# Designing a nanobody against archaeal ribonuclease P protein component 2

A binder for this site on archaeal ribonuclease P protein component 2 faces a mixed chemical problem. Helices and strands present charged, polar and hydrophobic side chains close together, and covering the hydrophobic ones can strip water from their polar neighbours, which then need new partners.

Target sequence: MSSLPTLRDKKRYIAFEITSEQTITRQEIGEETMNSICSLFGDTGASEINFGLMSYDGRYGIIRCARDRTTETRAALACMNKIHGSRVSIQVLGISGTIKGAIEKFIQQPLNKEP

Starting nanobody sequence: QVQLVESGGGLVQPGGSLRLSCAASGFLISFYKMTWVRQAPGKGPEWIADIYGETITNRDDSTKGRFTISRDNAKNTLYLQMTSLKPEDTALYYCTAAIYEDDDDEPEFDYRGPGTQVTVSS

Computed backbone of the complex, before any changes:
Amino acid sequence: MSSLPTLRDKKRYIAFEITSEQTITRQEIGEETMNSICSLFGDTGASEINFGLMSYDGRYGIIRCARDRTTETRAALACMNKIHGSRVSIQVLGISGTIKGAIEKFIQQPLNKEP
Amino acid sequence: QVQLVESGGGLVQPGGSLRLSCAASGFLISFYKMTWVRQAPGKGPEWIADIYGETITNRDDSTKGRFTISRDNAKNTLYLQMTSLKPEDTALYYCTAAIYEDDDDEPEFDYRGPGTQVTVSS
């Protein structure tokens, strides 16, 4: 059985903003998010969530989860308040069925206020 | 409103150096695959290098080691540092921006700049 488009089309992309005392690297945010997911939901729950870090620039990011696991993924993000000793605050900005939609609607549109 | 504007081209002697800039407005380059492309008259486009996330990929063996792509997310600007320039580097240089979706094997670019001319001649 080859890779199935149906399983790949059942994803959601969560746009988030991180506020932190120190810049958090892409590797740190990805690892700590997976740690939070596993801590809350175990290995089975992590497999069902299908977490992936799609894009991250040090302030804004896009994460993937399974279509019906957005609530669990948001809970995992909400539980993250410290990464490598730095206090962090992670705010979900919105959710989209595409990466482009998540970026344009929830990251870029709020920032495009001037000529 | 969305715009890419290249600058820094010009006439330069062989062996010289230039730094090209690609300034973006209306979108955040940090979330796009940013690519430098060049095209000489009568030739097809040549993909020089791209940067996506933290990964830099050099696409063109003839410029490897001489051209360096970089990015400044705070200034929303892409750069191409060119050294040891040769007459065969003469071309229109432009940048592109593209978003990969999760399952994209071959993303289409979303935005392209008009380019800046580089002419290497004695």

All structures and binding outcomes here are computed predictions, not laboratory measurements. Residues are numbered sequentially along each chain, without an antibody numbering scheme. Each trial mutates the parent, the best nanobody so far.

Trial 1. G26S and L28Q alter binding loop CDR1, and D103Q alters CDR3. The G26 and L28 backbones hydrogen-bond to target N112 and Q108, L28 touches target L111, and D103 pairs with target R8. Our model estimates that the mutations greatly diminish binding. The variant cannot be placed reliably, and no single mutation can be blamed.

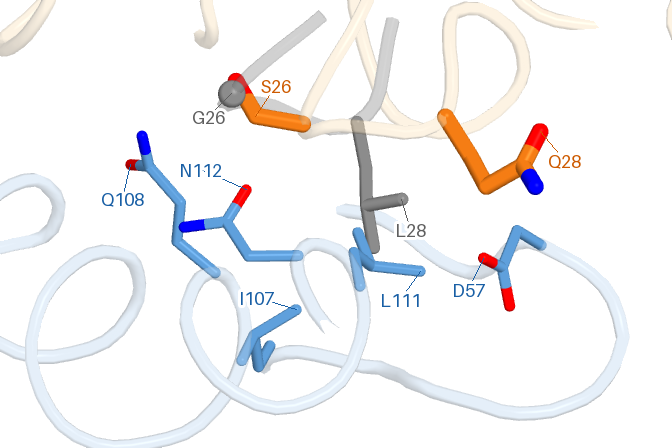
L28Q and G26S near target Q108, L111 and N112, with old side chains gray, new ones orange and target residues blue. These views use one predicted model apiece and draw its polar contacts as dashes; the discussion ignores those that don't recur across predictions.

Trial 2. S30R replaces a CDR1 serine that hydrogen-bonds to target D57. Versus the parent, the variant is probably the weaker binder. R30 does form a salt bridge with D57, but an exposed ion pair may not repay the cost of ordering a long, flexible side chain.

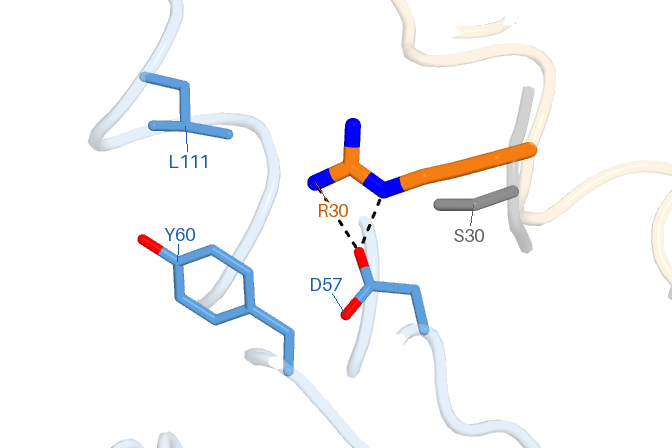
S30R beside target D57, Y60 and L111.

Trial 3. D104E lengthens a CDR3 acid that has no lasting target contact. It would seem that this leaves predicted affinity about where it was. The glutamate keeps the charge and also finds no partner, which may explain the tie. The parent is retained.

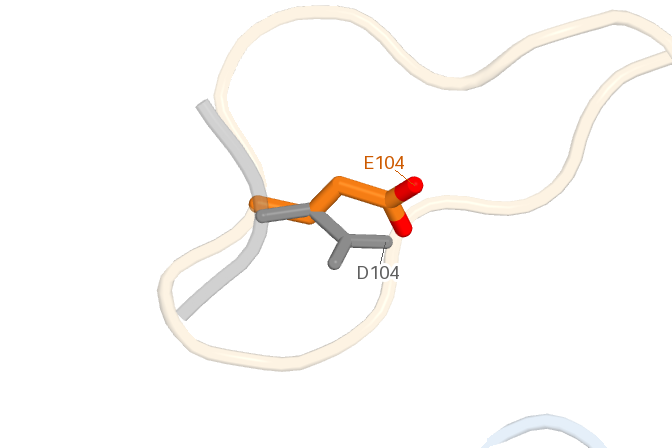
D104E, with no target residue close enough to draw.

Trial 4. S30R returns with D110Q, replacing the binder's partners for target D57 and K100. With both applied, binding is presumably much reduced. The nanobody shifts, R30 touches D57 without a salt bridge, and Q110 disengages. Since S30R alone costs less, losing the salt bridge from binder D110 to target K100 likely adds to the damage.

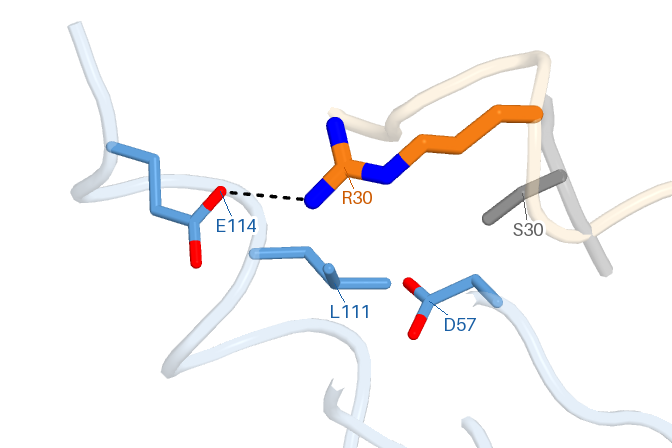
S30R with target D57, L111 and E114.

Trial 5. S30K changes the serine at target D57, while E101N changes a CDR3 glutamate that touches target T98 and hydrogen-bonds to the backbone of target I99 and K100. Our model estimates that the pair sharply diminishes binding. No dependable complex emerges. Those backbone groups begin a helix, where free amides welcome negative charge, so neutral asparagine may serve poorly, although the lysine could also contribute.

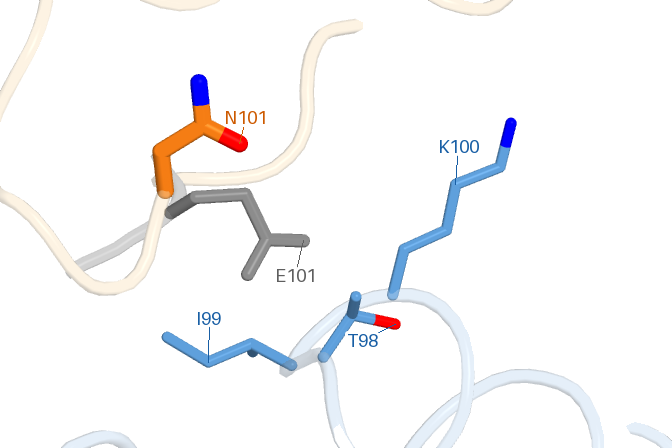
E101N beside target T98, I99 and K100.

Trial 6. Y32R and Y52D replace a CDR1 tyrosine resting against target Q108 and a CDR2 tyrosine grazing target S55. Versus the parent, this is probably a far weaker binder. Its position on the target is uncertain. Two new charges at the interface may be costly to desolvate.

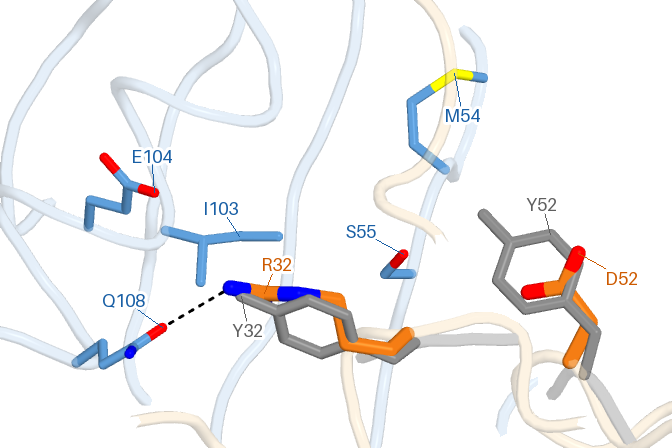
Y32R and Y52D near target S55, I103 and Q108.

Trial 7. S30T modifies the serine at target D57, and D102R reverses a CDR3 charge that pairs with target K11 and R64 and hydrogen-bonds to target Y13. It would seem that these leave predicted affinity far lower. No trustworthy arrangement results. Repulsion between the arginine and the two basic residues is plausible, though S30T is not tested separately.

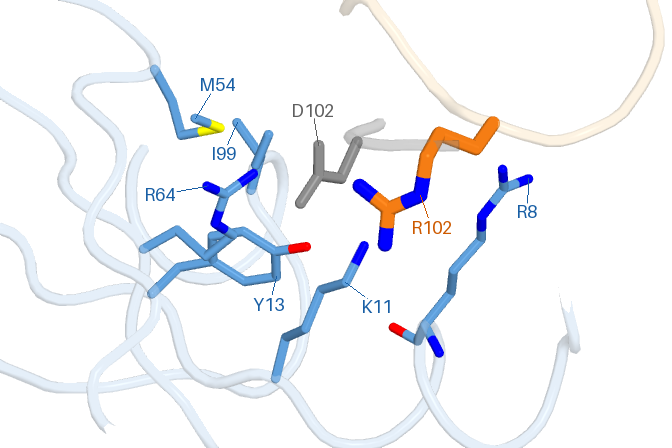
D102R laid onto the parent's pose, near target K11, Y13 and R64.

Trial 8. E101Y alone replaces the glutamate at the helix start formed by target T98, I99 and K100. With it applied, binding is presumably much reduced. The model settles on no clear complex. A bulky, neutral ring probably cannot reproduce the way a carboxylate accepts hydrogen bonds from adjacent backbone amides.

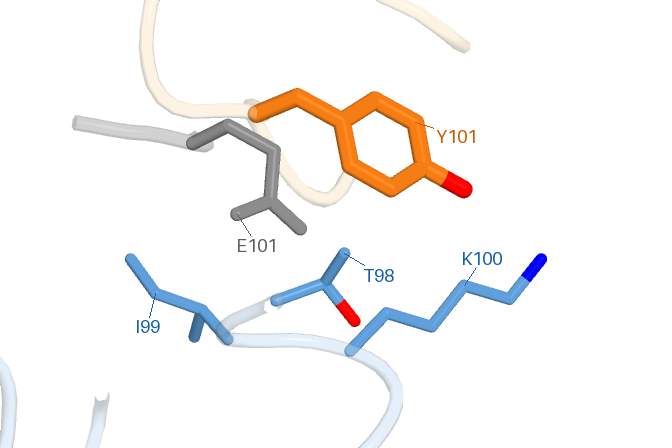
E101Y beside target T98, I99 and K100.

Trial 9. F27W enlarges a CDR1 residue that brushes target Q108 and N112, and D102Q neutralizes the acid at target K11, Y13 and R64. Our model estimates that binding falls steeply. The new contacts are unresolved. Glutamine can hydrogen-bond but cannot form salt bridges, a likely cost, and the larger ring may add another.

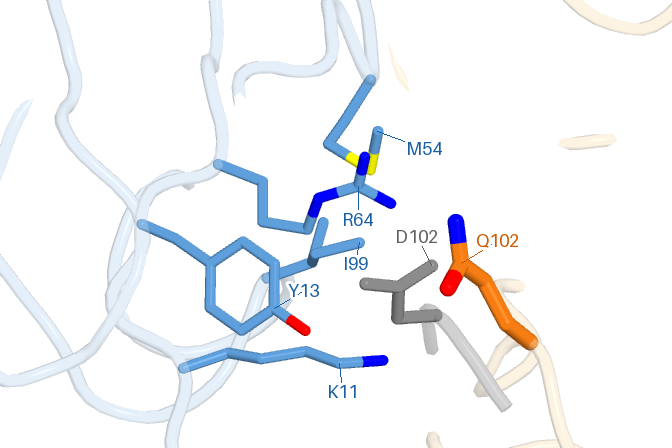
D102Q laid onto the parent's pose, near target K11, Y13 and R64.

Trial 10. Y52H changes the tyrosine near target S55, and E101T changes the acid bonded to the backbone of target I99 and K100. Versus the parent, the variant probably binds far more weakly. It has no well-defined placement. The result fits a need for a carboxylate at binder position 101, with the histidine's share unknown.

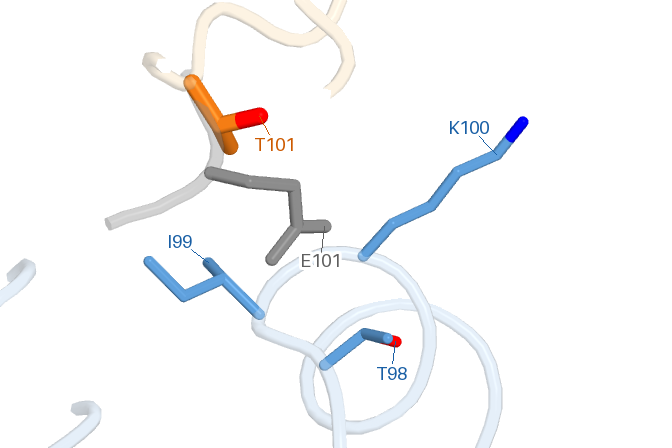
E101T beside target T98, I99 and K100.

Trial 11. D102V alone replaces the aspartate held by target K11, Y13 and R64. It would seem that this leaves predicted affinity much lower. No convincing complex forms. This trial isolates the importance of the parent's D102: valine is similar in size, so the likely deficit is charge and hydrogen bonding.

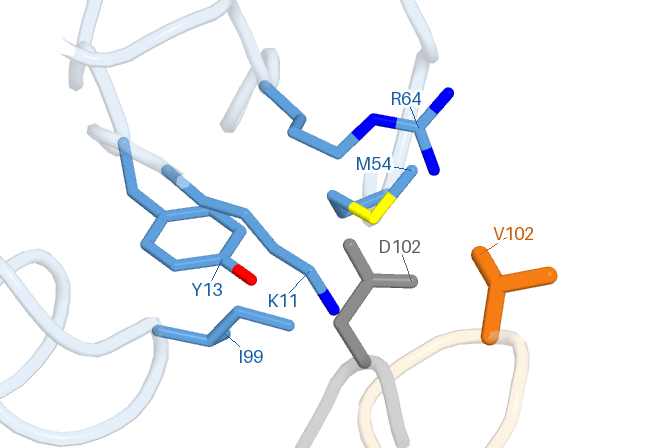
D102V near target K11, Y13 and R64.

Trial 12. S30G, Y52N and E54R replace the serine bonded to target D57, the tyrosine skimming target S55, and a CDR2 acid without a stable partner. With all three applied, binding is presumably greatly reduced. The geometry is too uncertain to separate lost contacts from added flexibility or reversed charge.

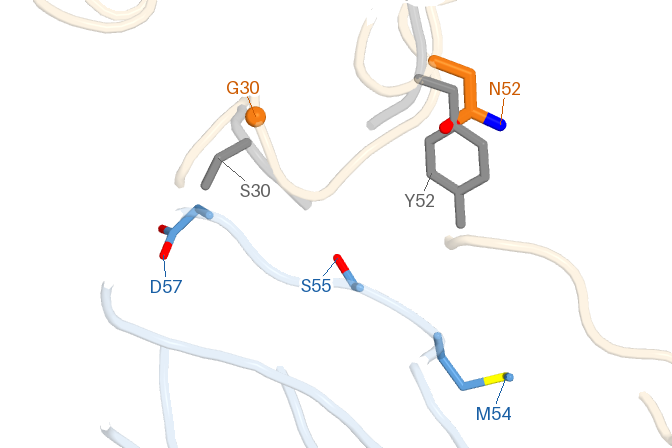
S30G and Y52N near target M54, S55 and D57.

Trial 13. E54Q neutralizes the same unpartnered acid, and I99Q replaces a CDR3 isoleucine lying against target K100. Our model estimates that the pair severely diminishes binding. No reliable contacts can be read. Polar glutamine may be a poor match for the lysine's hydrocarbon stem, although an effect of E54Q cannot be excluded.

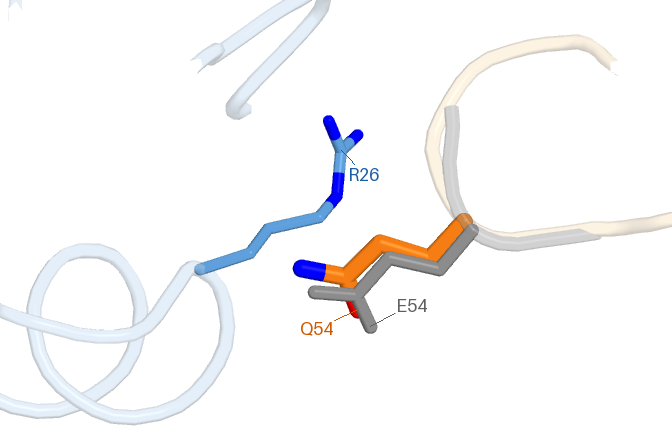
E54Q laid onto the parent's pose, near target R26.

Trial 14. Y32L, E54R and D102L replace the ring at target Q108, the free CDR2 acid, and the aspartate at target K11, Y13 and R64. Versus the parent, this is probably the weaker binder. L32 only grazes target I103, and R54 and L102 hold nothing. The nanobody moves, bringing its V2 against target E104 and its L28 against target I107 and Q109, while other CDR1 contacts break. This rearrangement may explain why the loss is milder than with D102V.

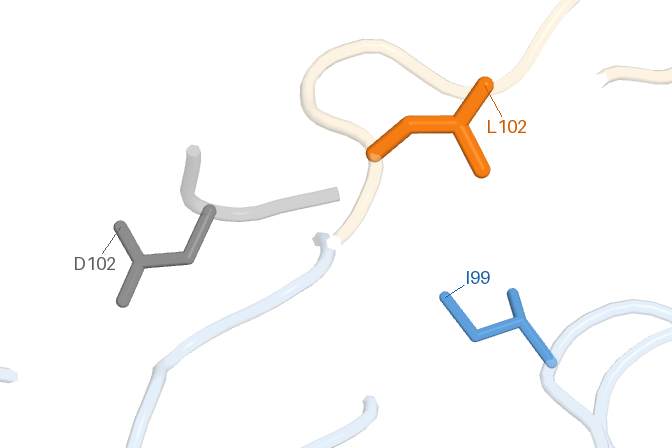
D102L near target I99, with the parent laid onto the new pose.

Trial 15. F31L replaces a CDR1 ring lodged among target S55, D57, Y60, I103 and I107. It would seem that this leaves predicted affinity higher. L31 keeps contact with target D57, I103 and I107. Binder G26 gains a hydrogen bond to target Q108 as L28 loses its own, Y52 bonds to the backbone of target M54, and binder I99 meets target I99. A smaller hydrophobic side chain may let the surrounding loops seat better. This variant becomes the parent.

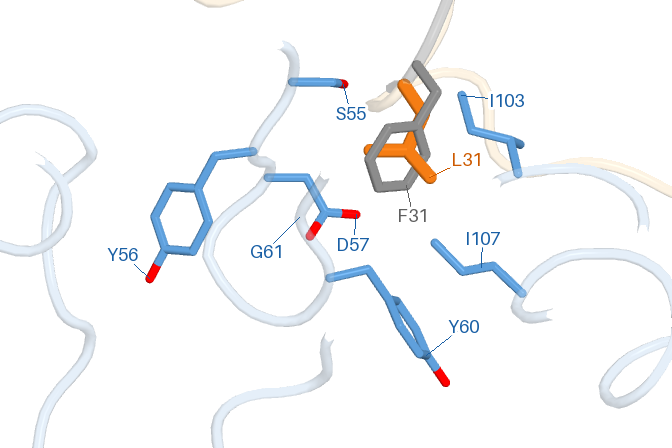
F31L among target S55, D57, Y60, I103 and I107.

Trial 16. L28Y replaces a leucine now touching target Y60 and L111, and D110H replaces the acid paired with target K100. With both applied, binding is presumably reduced. Y28 additionally reaches target I107, but H110 has no partner, the nanobody shifts, and its I99 leaves target K100 and I103. As in trial 4, the missing salt bridge is a reasonable suspect.

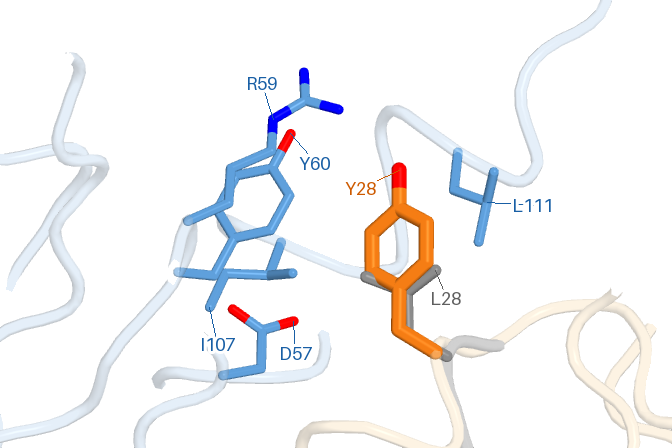
L28Y near target Y60, I107 and L111.

Trial 17. Y52S, I99Q and Y111Q come together. In the parent, Y52 bonds to the backbone of target M54, I99 contacts target I99, K100 and I103, and Y111 in CDR3 bonds to target Q108. Our model estimates that binding is greatly diminished. In the shifted complex, S52 and Q111 are disengaged, Q99 touches only target I99, and binder G26 loses its hydrogen bonds. Several supports are probably weakened at once.

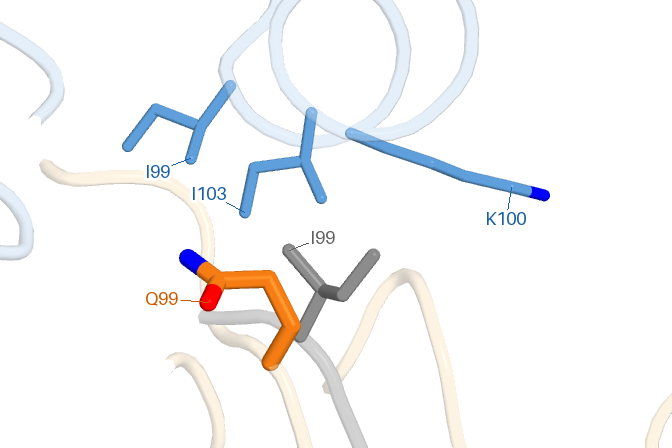
I99Q beside target I99, K100 and I103.

Trial 18. F27L replaces a ring now against target Q108, E101D shortens the acid at target T98, I99 and K100, and D104E lengthens an unpartnered acid. Versus the parent, the variant is probably the stronger binder. The interface rearranges: D101 now pairs with target K11 and R64 and hydrogen-bonds to target Y13, while binder E104 gains a salt bridge to K11 and D102 loses one. L27 only brushes target Q108. D104E alone changed little earlier, so its new role likely depends on this altered setting. All three mutations are carried forward.

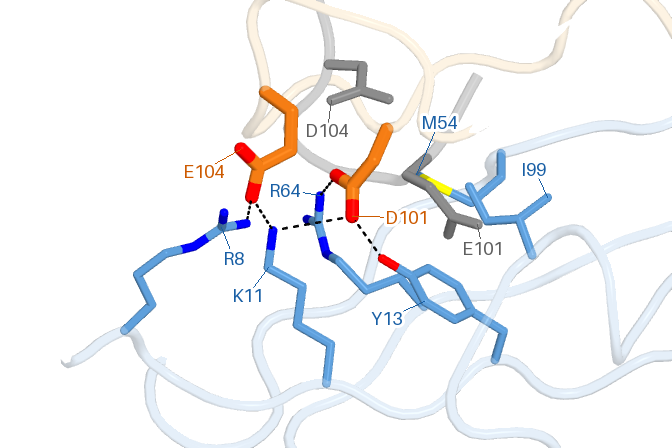
E101D and D104E near target K11, Y13 and R64, with the parent laid onto the new pose.

Trial 19. L28Y replaces a leucine that touches target L111 and bonds through its backbone to target Q108, while K33Y replaces a CDR1 lysine with no persistent contact. It would seem that the pair leaves predicted affinity higher. Y28 spreads over target Y60, I107 and L111, whereas Y33 stays unengaged. Binder G26 regains its bond to target N112, and Y52 switches from the backbone of target M54 to that of Y56. Broader hydrophobic coverage is a plausible cause, which would implicate D110H in trial 16, but K33Y may help indirectly. Both mutations are kept.

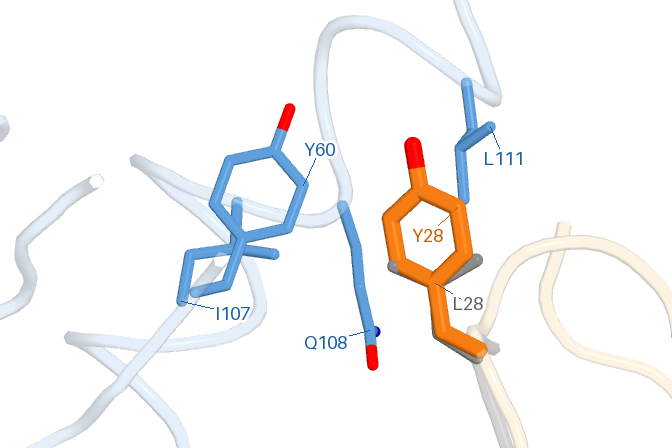
L28Y near target Y60, I107, Q108 and L111.

The best design carries F27L, L28Y, F31L, K33Y, E101D and D104E. It is predicted to bind far better than the starting nanobody, with a confidently modelled interface.

Final sequence: QVQLVESGGGLVQPGGSLRLSCAASGLYISLYYMTWVRQAPGKGPEWIADIYGETITNRDDSTKGRFTISRDNAKNTLYLQMTSLKPEDTALYYCTAAIYDDDEDEPEFDYRGPGTQVTVSS

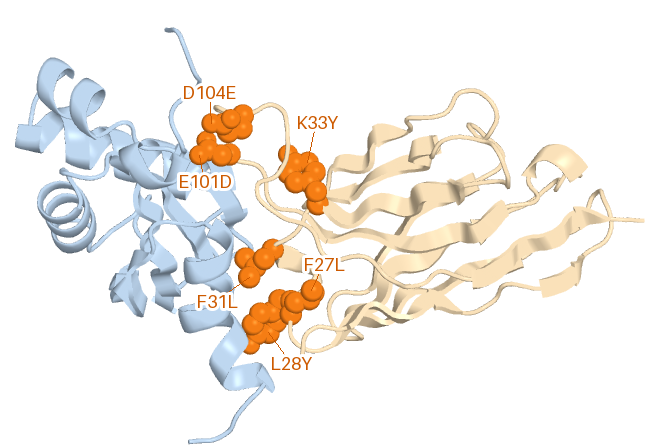
The final complex, with the target pale blue, the binder pale orange and side chains that differ from the start as orange spheres.

The predictions favor, first, an acidic CDR3 facing target K11, Y13 and R64. In the final design, binder D101, D102, D103 and E104 all form salt bridges there. The helix start at target I99 and K100 also appears to want a carboxylate, supplied by binder E101 at the outset and by E108 at the end. Binder I99 and F109 provide hydrophobic contact nearby.

In CDR1, the predictions favor hydrophobic side chains sized to their places: leucine over phenylalanine at 31, against target Y60 and I103, and probably tyrosine at 28, across target Y60, I107 and L111. Hydrogen bonds surround these contacts, from binder G26 to target Q108 and N112, from S30 to target D57, from Y32 and Y111 to target Q108, and from Y52 to target R26 and Y56.

The predictions disfavor removing the acid at binder position 101 or 102 and placing arginine at 30. Less certainly, because the mutations come only in combinations, they also disfavor neutralizing binder D110, making its I99 polar, or replacing its tyrosines at 32 and 52.